User: Which surface of the target, a phasin protein from Sphingomonadaceae, does this 68-residue minibinder cover?

Target: MAPSVRTKANAIMEQDAVKRTEAGFEREADANFERMHKFVDMAMQTGRSSLNAAGEKSIQASKLAVETTTKTLAFSQAAAAETAEHLMRMTKTHDLKEATQLQSEFIRARLNAFQDYLKDISSAAEAMLGGAEPK

Starting binder: NSPFRRLRRELLRASFRFFGRFFRWERRILGELPAGGPPPDAEVVPPAEPAIRQAFRQLKEVFDRFIA

Modelled complex:
Amino acid sequence: MAPSVRTKANAIMEQDAVKRTEAGFEREADANFERMHKFVDMAMQTGRSSLNAAGEKSIQASKLAVETTTKTLAFSQAAAAETAEHLMRMTKTHDLKEATQLQSEFIRARLNAFQDYLKDISSAAEAMLGGAEPK
Amino acid sequence: NSPFRRLRRELLRASFRFFGRFFRWERRILGELPAGGPPPDAEVVPPAEPAIRQAFRQLKEVFDRFIA
Repeated sequence: MAPSVRTKANAIMEQDAVKRTEAGFEREADANFERMHKFVDMAMQTGRSSLNAAGEKSIQASKLAVETTTKTLAFSQAAAAETAEHLMRMTKTHDLKEATQLQSEFIRARLNAFQDYLKDISSAAEAMLGGAEPK
Repeated sequence: NSPFRRLRRELLRASFRFFGRFFRWERRILGELPAGGPPPDAEVVPPAEPAIRQAFRQLKEVFDRFIA
């Protein structure tokens, strides 16, 4: 009787701890995505407006689209492969501490890779715009 | 039926949901690309959206296998 009730209470407490940890990771990811979302939207909108005004927009717009598409595909394929590997590693964990550590490392690594990806496409857009700047 | 295995399953779900945020973000970025003029000759990137969807489907199959 009493040991069974304590075991259920412990399981509920562990489930709540995992849910709070997951919510923390999701809040961190949301904050990073929101910051990067605004930056990328501004850069892409500025690039589109500038290319439309510059008169060479057809060729440079196509080059930017090709480069961004290529980098996006590469990022997506890498993210899928690394997520699959992460899921496999998670199935082999033996306790919550190990699983939580793998989860933290995975989230951090993927956010860093996403940030690098966004910098790459933003730099490509800026290079195209910066080449037209007069003295 | 270990409580740990149940909690680990929740973390697996969170990882897949987290990956889904990149998928949504990638589609937004591709949807905001400028409309190009005449396409560059011969240098064609594979259609990115179908390839990205294929990667998502393949990952979902792996995820479903581990959740089952």

Model: It covers a long, largely hydrophobic helical surface with charged edges. Binder helix 1 runs from target L96 past F33 to A65, while helix 2 lies along target L73 to T91. All structures and binding effects here are computed estimates, not measurements. Each step is compared with the template, the best design so far.

User: What does E26L do in binder helix 1?

Model: Binder E26 lies against target T72, F75 and S76, hydrogen bonding to S76. Leucine is predicted to weaken binding greatly, and no reliable pose emerges. Losing that bond may matter in this template.

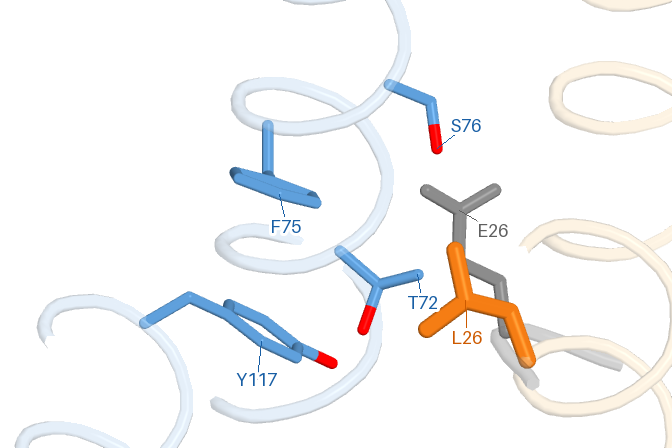
Binder E26L near target T72, F75, S76 and Y117, with the old side chain gray, the new one orange and target residues blue. The close-ups each come from a single predicted structure, whose polar contacts are dashed; the text follows the consensus of the predictions, so the two can differ.

User: And V45I, in the binder's loop?

Model: V45 rests on target V66 and T69. The variant ranks far lower, with no dependable placement. The contacts do not explain why an extra methylene costs so much.

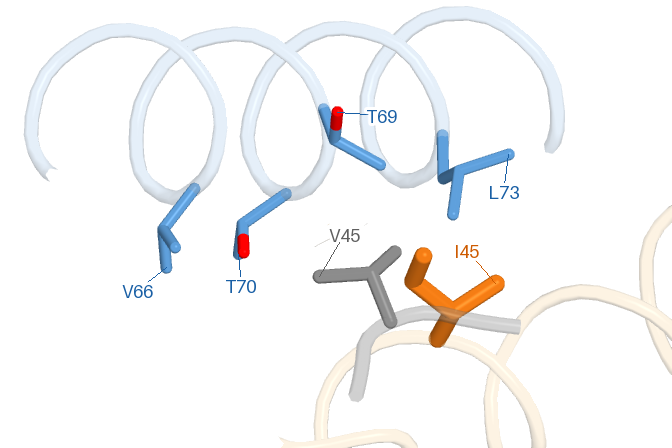
Binder V45I beside target V66, T69, T70 and L73.

User: How about R21Y?

Model: Binder R21 forms salt bridges with target E26 and D30 and leans on F33. Predicted affinity is much lower with tyrosine, and the pose is uncertain. A neutral ring presumably cannot replace a positive charge beside these carboxylates.

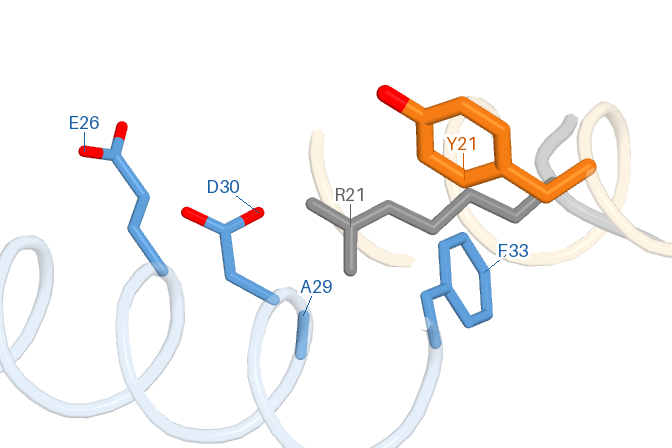
Binder R21Y with target E26, A29, D30 and F33.

User: What happens with L7I?

Model: Binder L7 touches target E14, Q15, V18 and L96. The substitution ranks lower. Isoleucine keeps only V18 and L96, perhaps because branching near the backbone changes its reach. Elsewhere, binder E32 gains a salt bridge to target R48, while binder R28 loses its bridge to target D41.

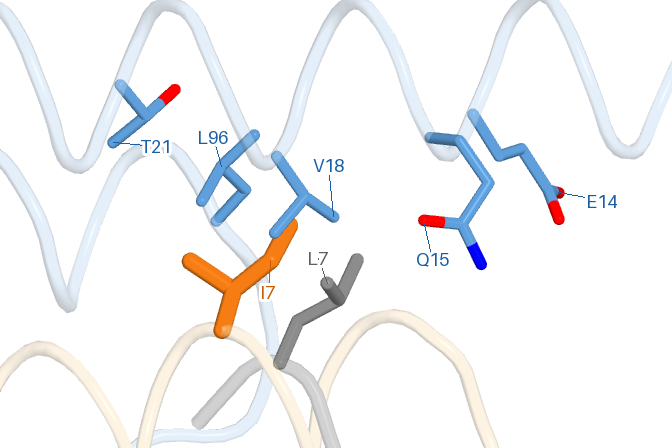
Binder L7I among target E14, Q15, V18, T21 and L96.

User: What about R21H?

Model: This again replaces the arginine paired with target E26 and D30. It underperforms severely in silico, leaving the binding mode unresolved. Histidine is shorter and mostly neutral, so both replacements suggest a need for a long, positive side chain.

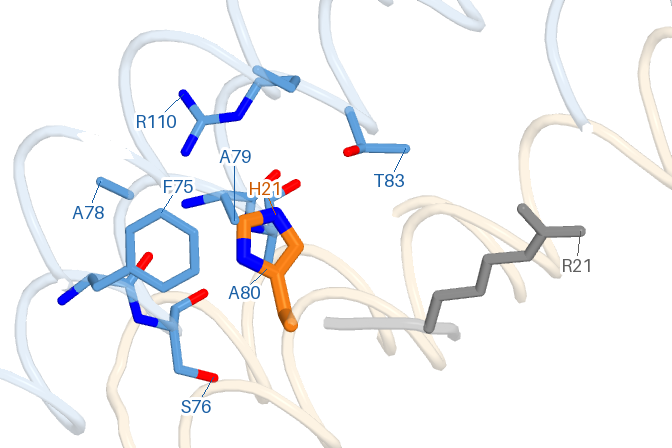
Binder R21H, overlaid on the template's pose, with target F75, S76, A79, T83 and R110.

User: And R28D?

Model: Binder R28 packs against and hydrogen bonds to target H37, and pairs with target D41. Aspartate is predicted to weaken binding sharply. No trustworthy pose results, plausibly because the reversed charge repels D41.

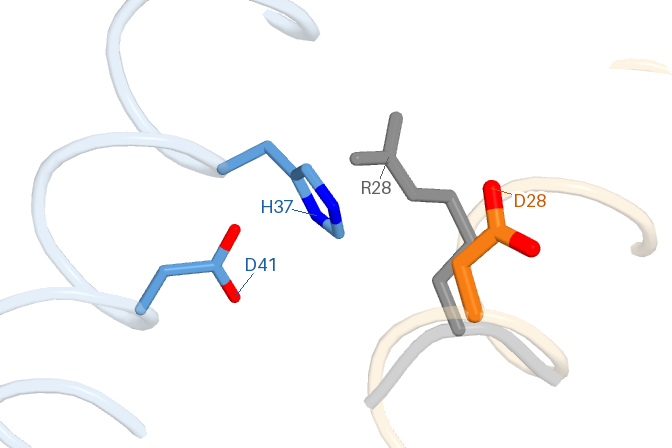
Binder R28D near target H37 and D41.

User: How does R17Y fare?

Model: Binder R17 forms a salt bridge with target E26. Predicted affinity is lower. Tyrosine finds no lasting partner on the target, so the charge pair seems to be lost without compensation.

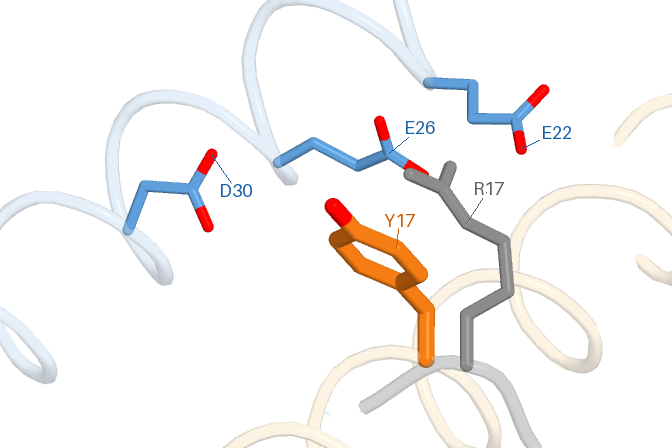
Binder R17Y with target E22, E26 and D30.

User: What does F22L do?

Model: Binder F22 sits among target F33, F75, R110 and F114. Leucine ranks far lower and yields no convincing pose. This aromatic pocket probably needs a broad ring to fill it.

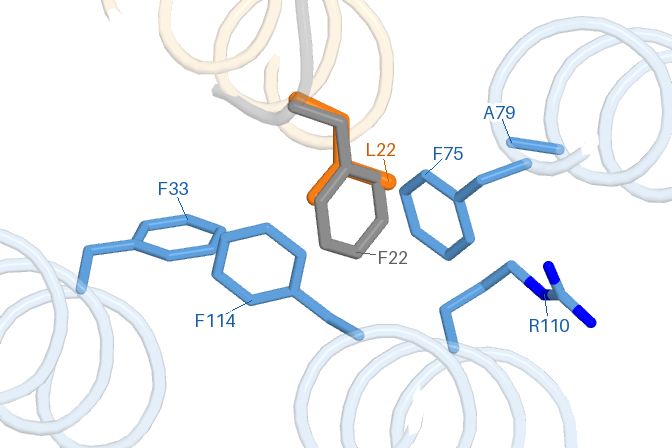
Binder F22L amid target F33, F75, A79, R110 and F114.

User: And F63Y, in helix 2?

Model: Binder F63 contacts target L87. Tyrosine is predicted to strengthen binding, and this design becomes the template. The pose shifts: Y63 meets target F25, A29 and F33 and hydrogen bonds to target E26, while binder R13 pairs with target E22. The added hydroxyl may favor this arrangement, though the shift makes the cause hard to isolate.

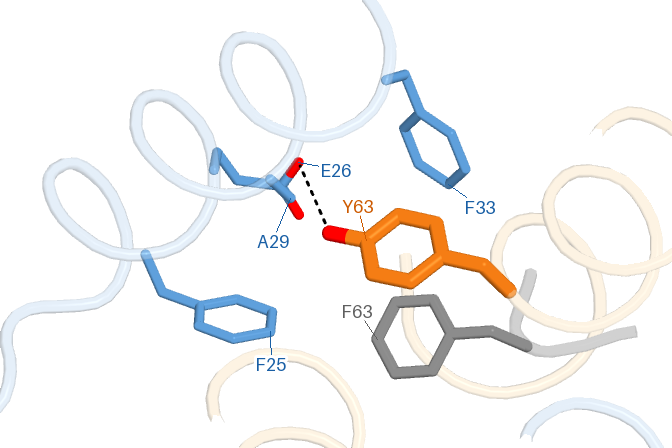
Binder F63Y, with the old binder overlaid on the new pose, near target F25, E26, A29 and F33.

User: What about F23E?

Model: In the current template, binder F23 lies against target M36 and F39. Glutamate underperforms heavily in silico, and the binder has no clear placement. Putting a charge against nonpolar side chains is the likely cost.

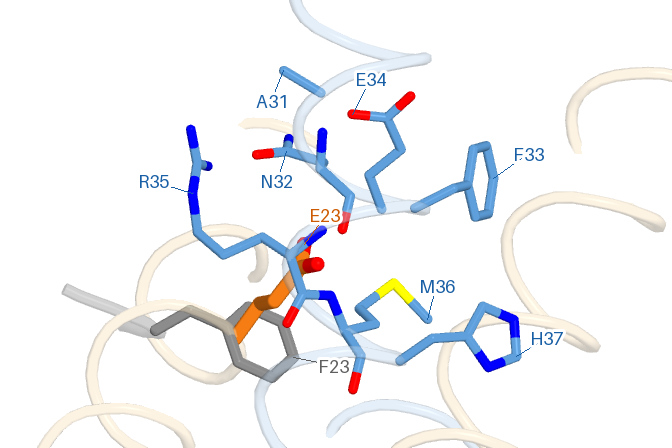
Binder F23E, overlaid on the template's pose, with target N32, F33, R35, M36 and H37.

User: How do E49I and L59M do together?

Model: Binder E49 touches target V40 and M44, close to the like charge of target D41. Binder L59 touches target A80, T83 and A84. The pair ranks lower. I49 retains only V40, M59 adds L87, and binder R13 loses its bridge to target E22. These losses may outweigh the relieved repulsion, but neither substitution can be singled out.

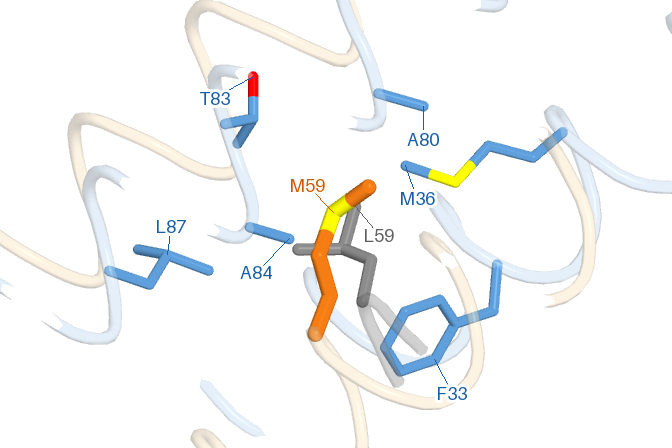
Binder L59M with target F33, M36, A80, T83, A84 and L87.

User: And F56A?

Model: Binder F56 spans target M36, V40, S76 and A80. Predicted affinity is far lower. Alanine makes no persistent contact with the target, probably leaving a gap where the ring lay between helices.

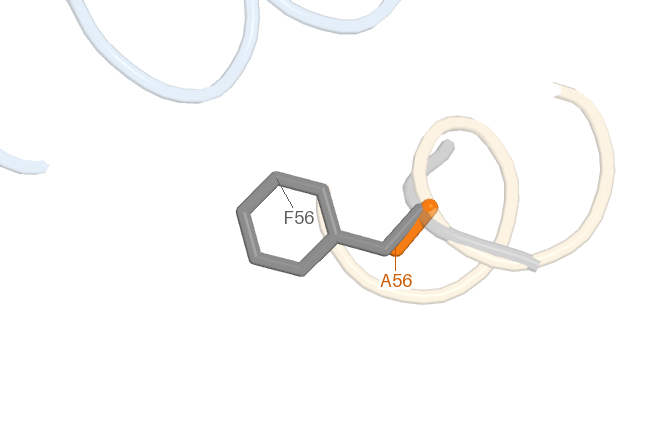
Binder F56A, with the old binder overlaid on the new pose and no target residue close enough to be drawn.

User: What happens with W25L plus F66L?

Model: In this template, binder W25 touches target F114, and binder F66 touches target T91. The pair outperforms the template in silico and is carried forward alongside F63Y. The pose shifts again, with L25 against target F33, H37 and F114, and L66 against target L87, M88 and T91. Smaller hydrophobic side chains may let the helices settle more snugly, although the credit cannot be divided between them.

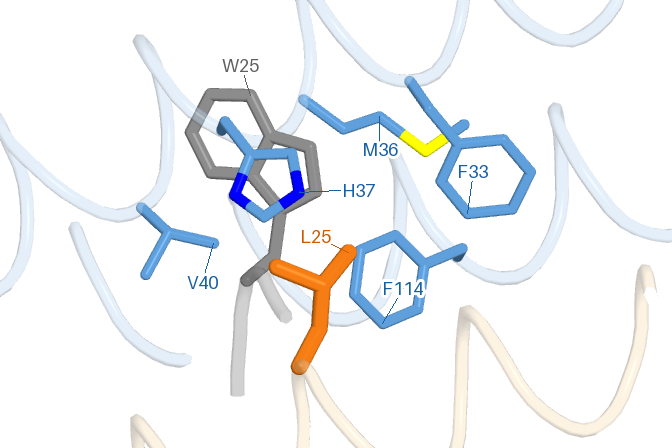
Binder W25L, with the old binder overlaid on the new pose, near target F33, M36, H37, V40 and F114.

User: How about A14Q?

Model: Binder A14 only grazes target Q103. Glutamine is predicted to weaken binding substantially. It hydrogen bonds to Q103 and reaches target F25, but binder P3, L12 and F18 lose contact with target E14, T91 and F106, respectively. The longer side chain may nudge helix 1 out of place.

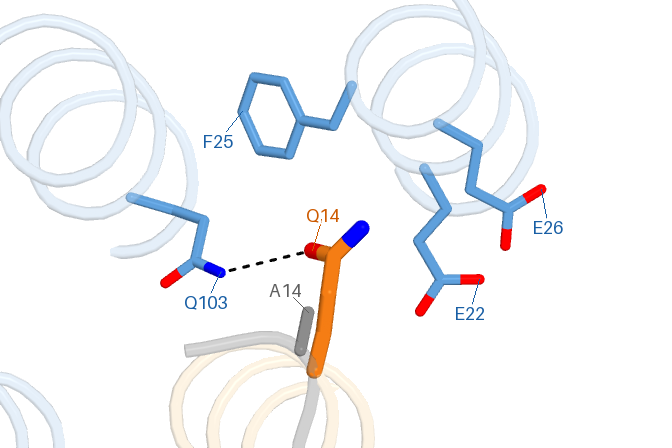
Binder A14Q with target E22, F25, E26 and Q103.

User: And D41V with A55H?

Model: Binder D41, in the loop, has no stable target partner, and binder A55 just brushes target A80. Together the substitutions rank much lower, with no credible pose. The contacts offer little explanation; altered loop shape or crowding by histidine are possibilities.

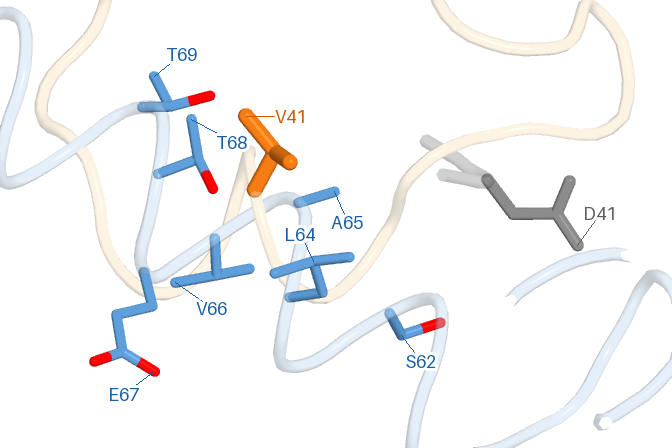
Binder D41V, overlaid on the template's pose, with target S62, L64, A65, V66, T68 and T69.

User: What if E26L and V45I are combined on this template?

Model: Binder E26 touches target T72, F75 and S76, with its hydrogen bond to S76, while binder V45 only skims target V66 and T69. Predicted affinity is essentially unchanged, so the template stays. L26 keeps those neighbors and adds target Y117 but loses the bond, and I45 lightly touches V66. New packing may offset the lost bond. Each substitution alone ranks far lower on the starting design, so their effects appear to depend on context.

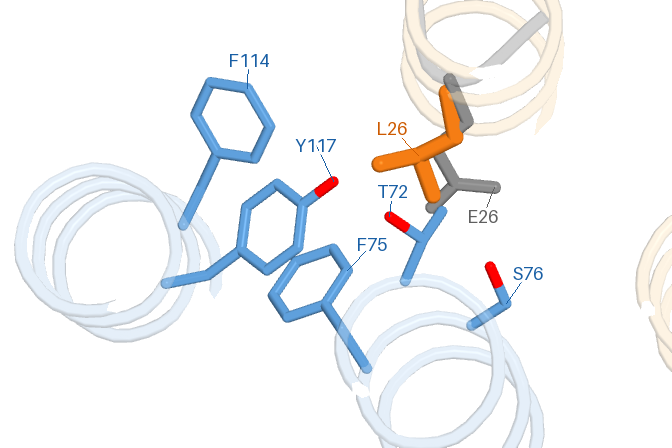
Binder E26L with target T72, F75, S76, F114 and Y117.

User: Which design ranks highest overall?

Model: The one carrying W25L, F63Y and F66L. It ranks far higher than the start, and its interface is confidently predicted. Here binder Y63 rests on target L87, so its hydrogen bond to target E26 does not persist.

Final binder: NSPFRRLRRELLRASFRFFGRFFRLERRILGELPAGGPPPDAEVVPPAEPAIRQAFRQLKEVYDRLIA

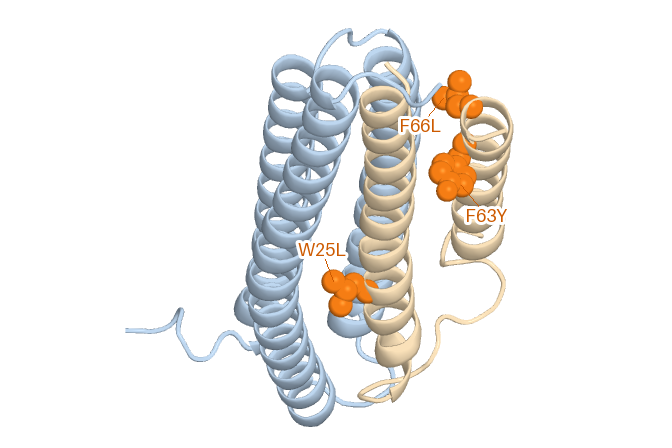
The whole final complex, with the target pale blue, the binder pale orange and side chains that differ from the start as orange spheres.

User: What does this target want from a binder?

Model: The predictions favor a hydrophobic face anchored by aromatic rings, with binder F18 and F22 against the target patch of F33, R110 and L111, and F19 against A79, A80 and T83. Binder F4, L7, L11 and L12 extend that face toward target M90 and L96. Leucines at binder 25 and 66 are favored as a pair, along with tyrosine at 63.

At the edges, the predictions favor long positive side chains, with binder R21 facing target D30 and binder R28 facing target H37 and D41. Binder R8 hydrogen bonds to the target backbone at T91 and T93, and binder S15 to target H86 and Q103, though no step tests either. Binder 26 accepts glutamate, or leucine when paired with I45 in the final template.

They disfavor replacing binder R17, R21 or R28 with neutral or acidic residues as tried here, shrinking F22 or F56, charging F23, and putting isoleucine at 7 or glutamine at 14. The evidence for binder 17, 23 and 56 comes from earlier poses, so it may transfer less well.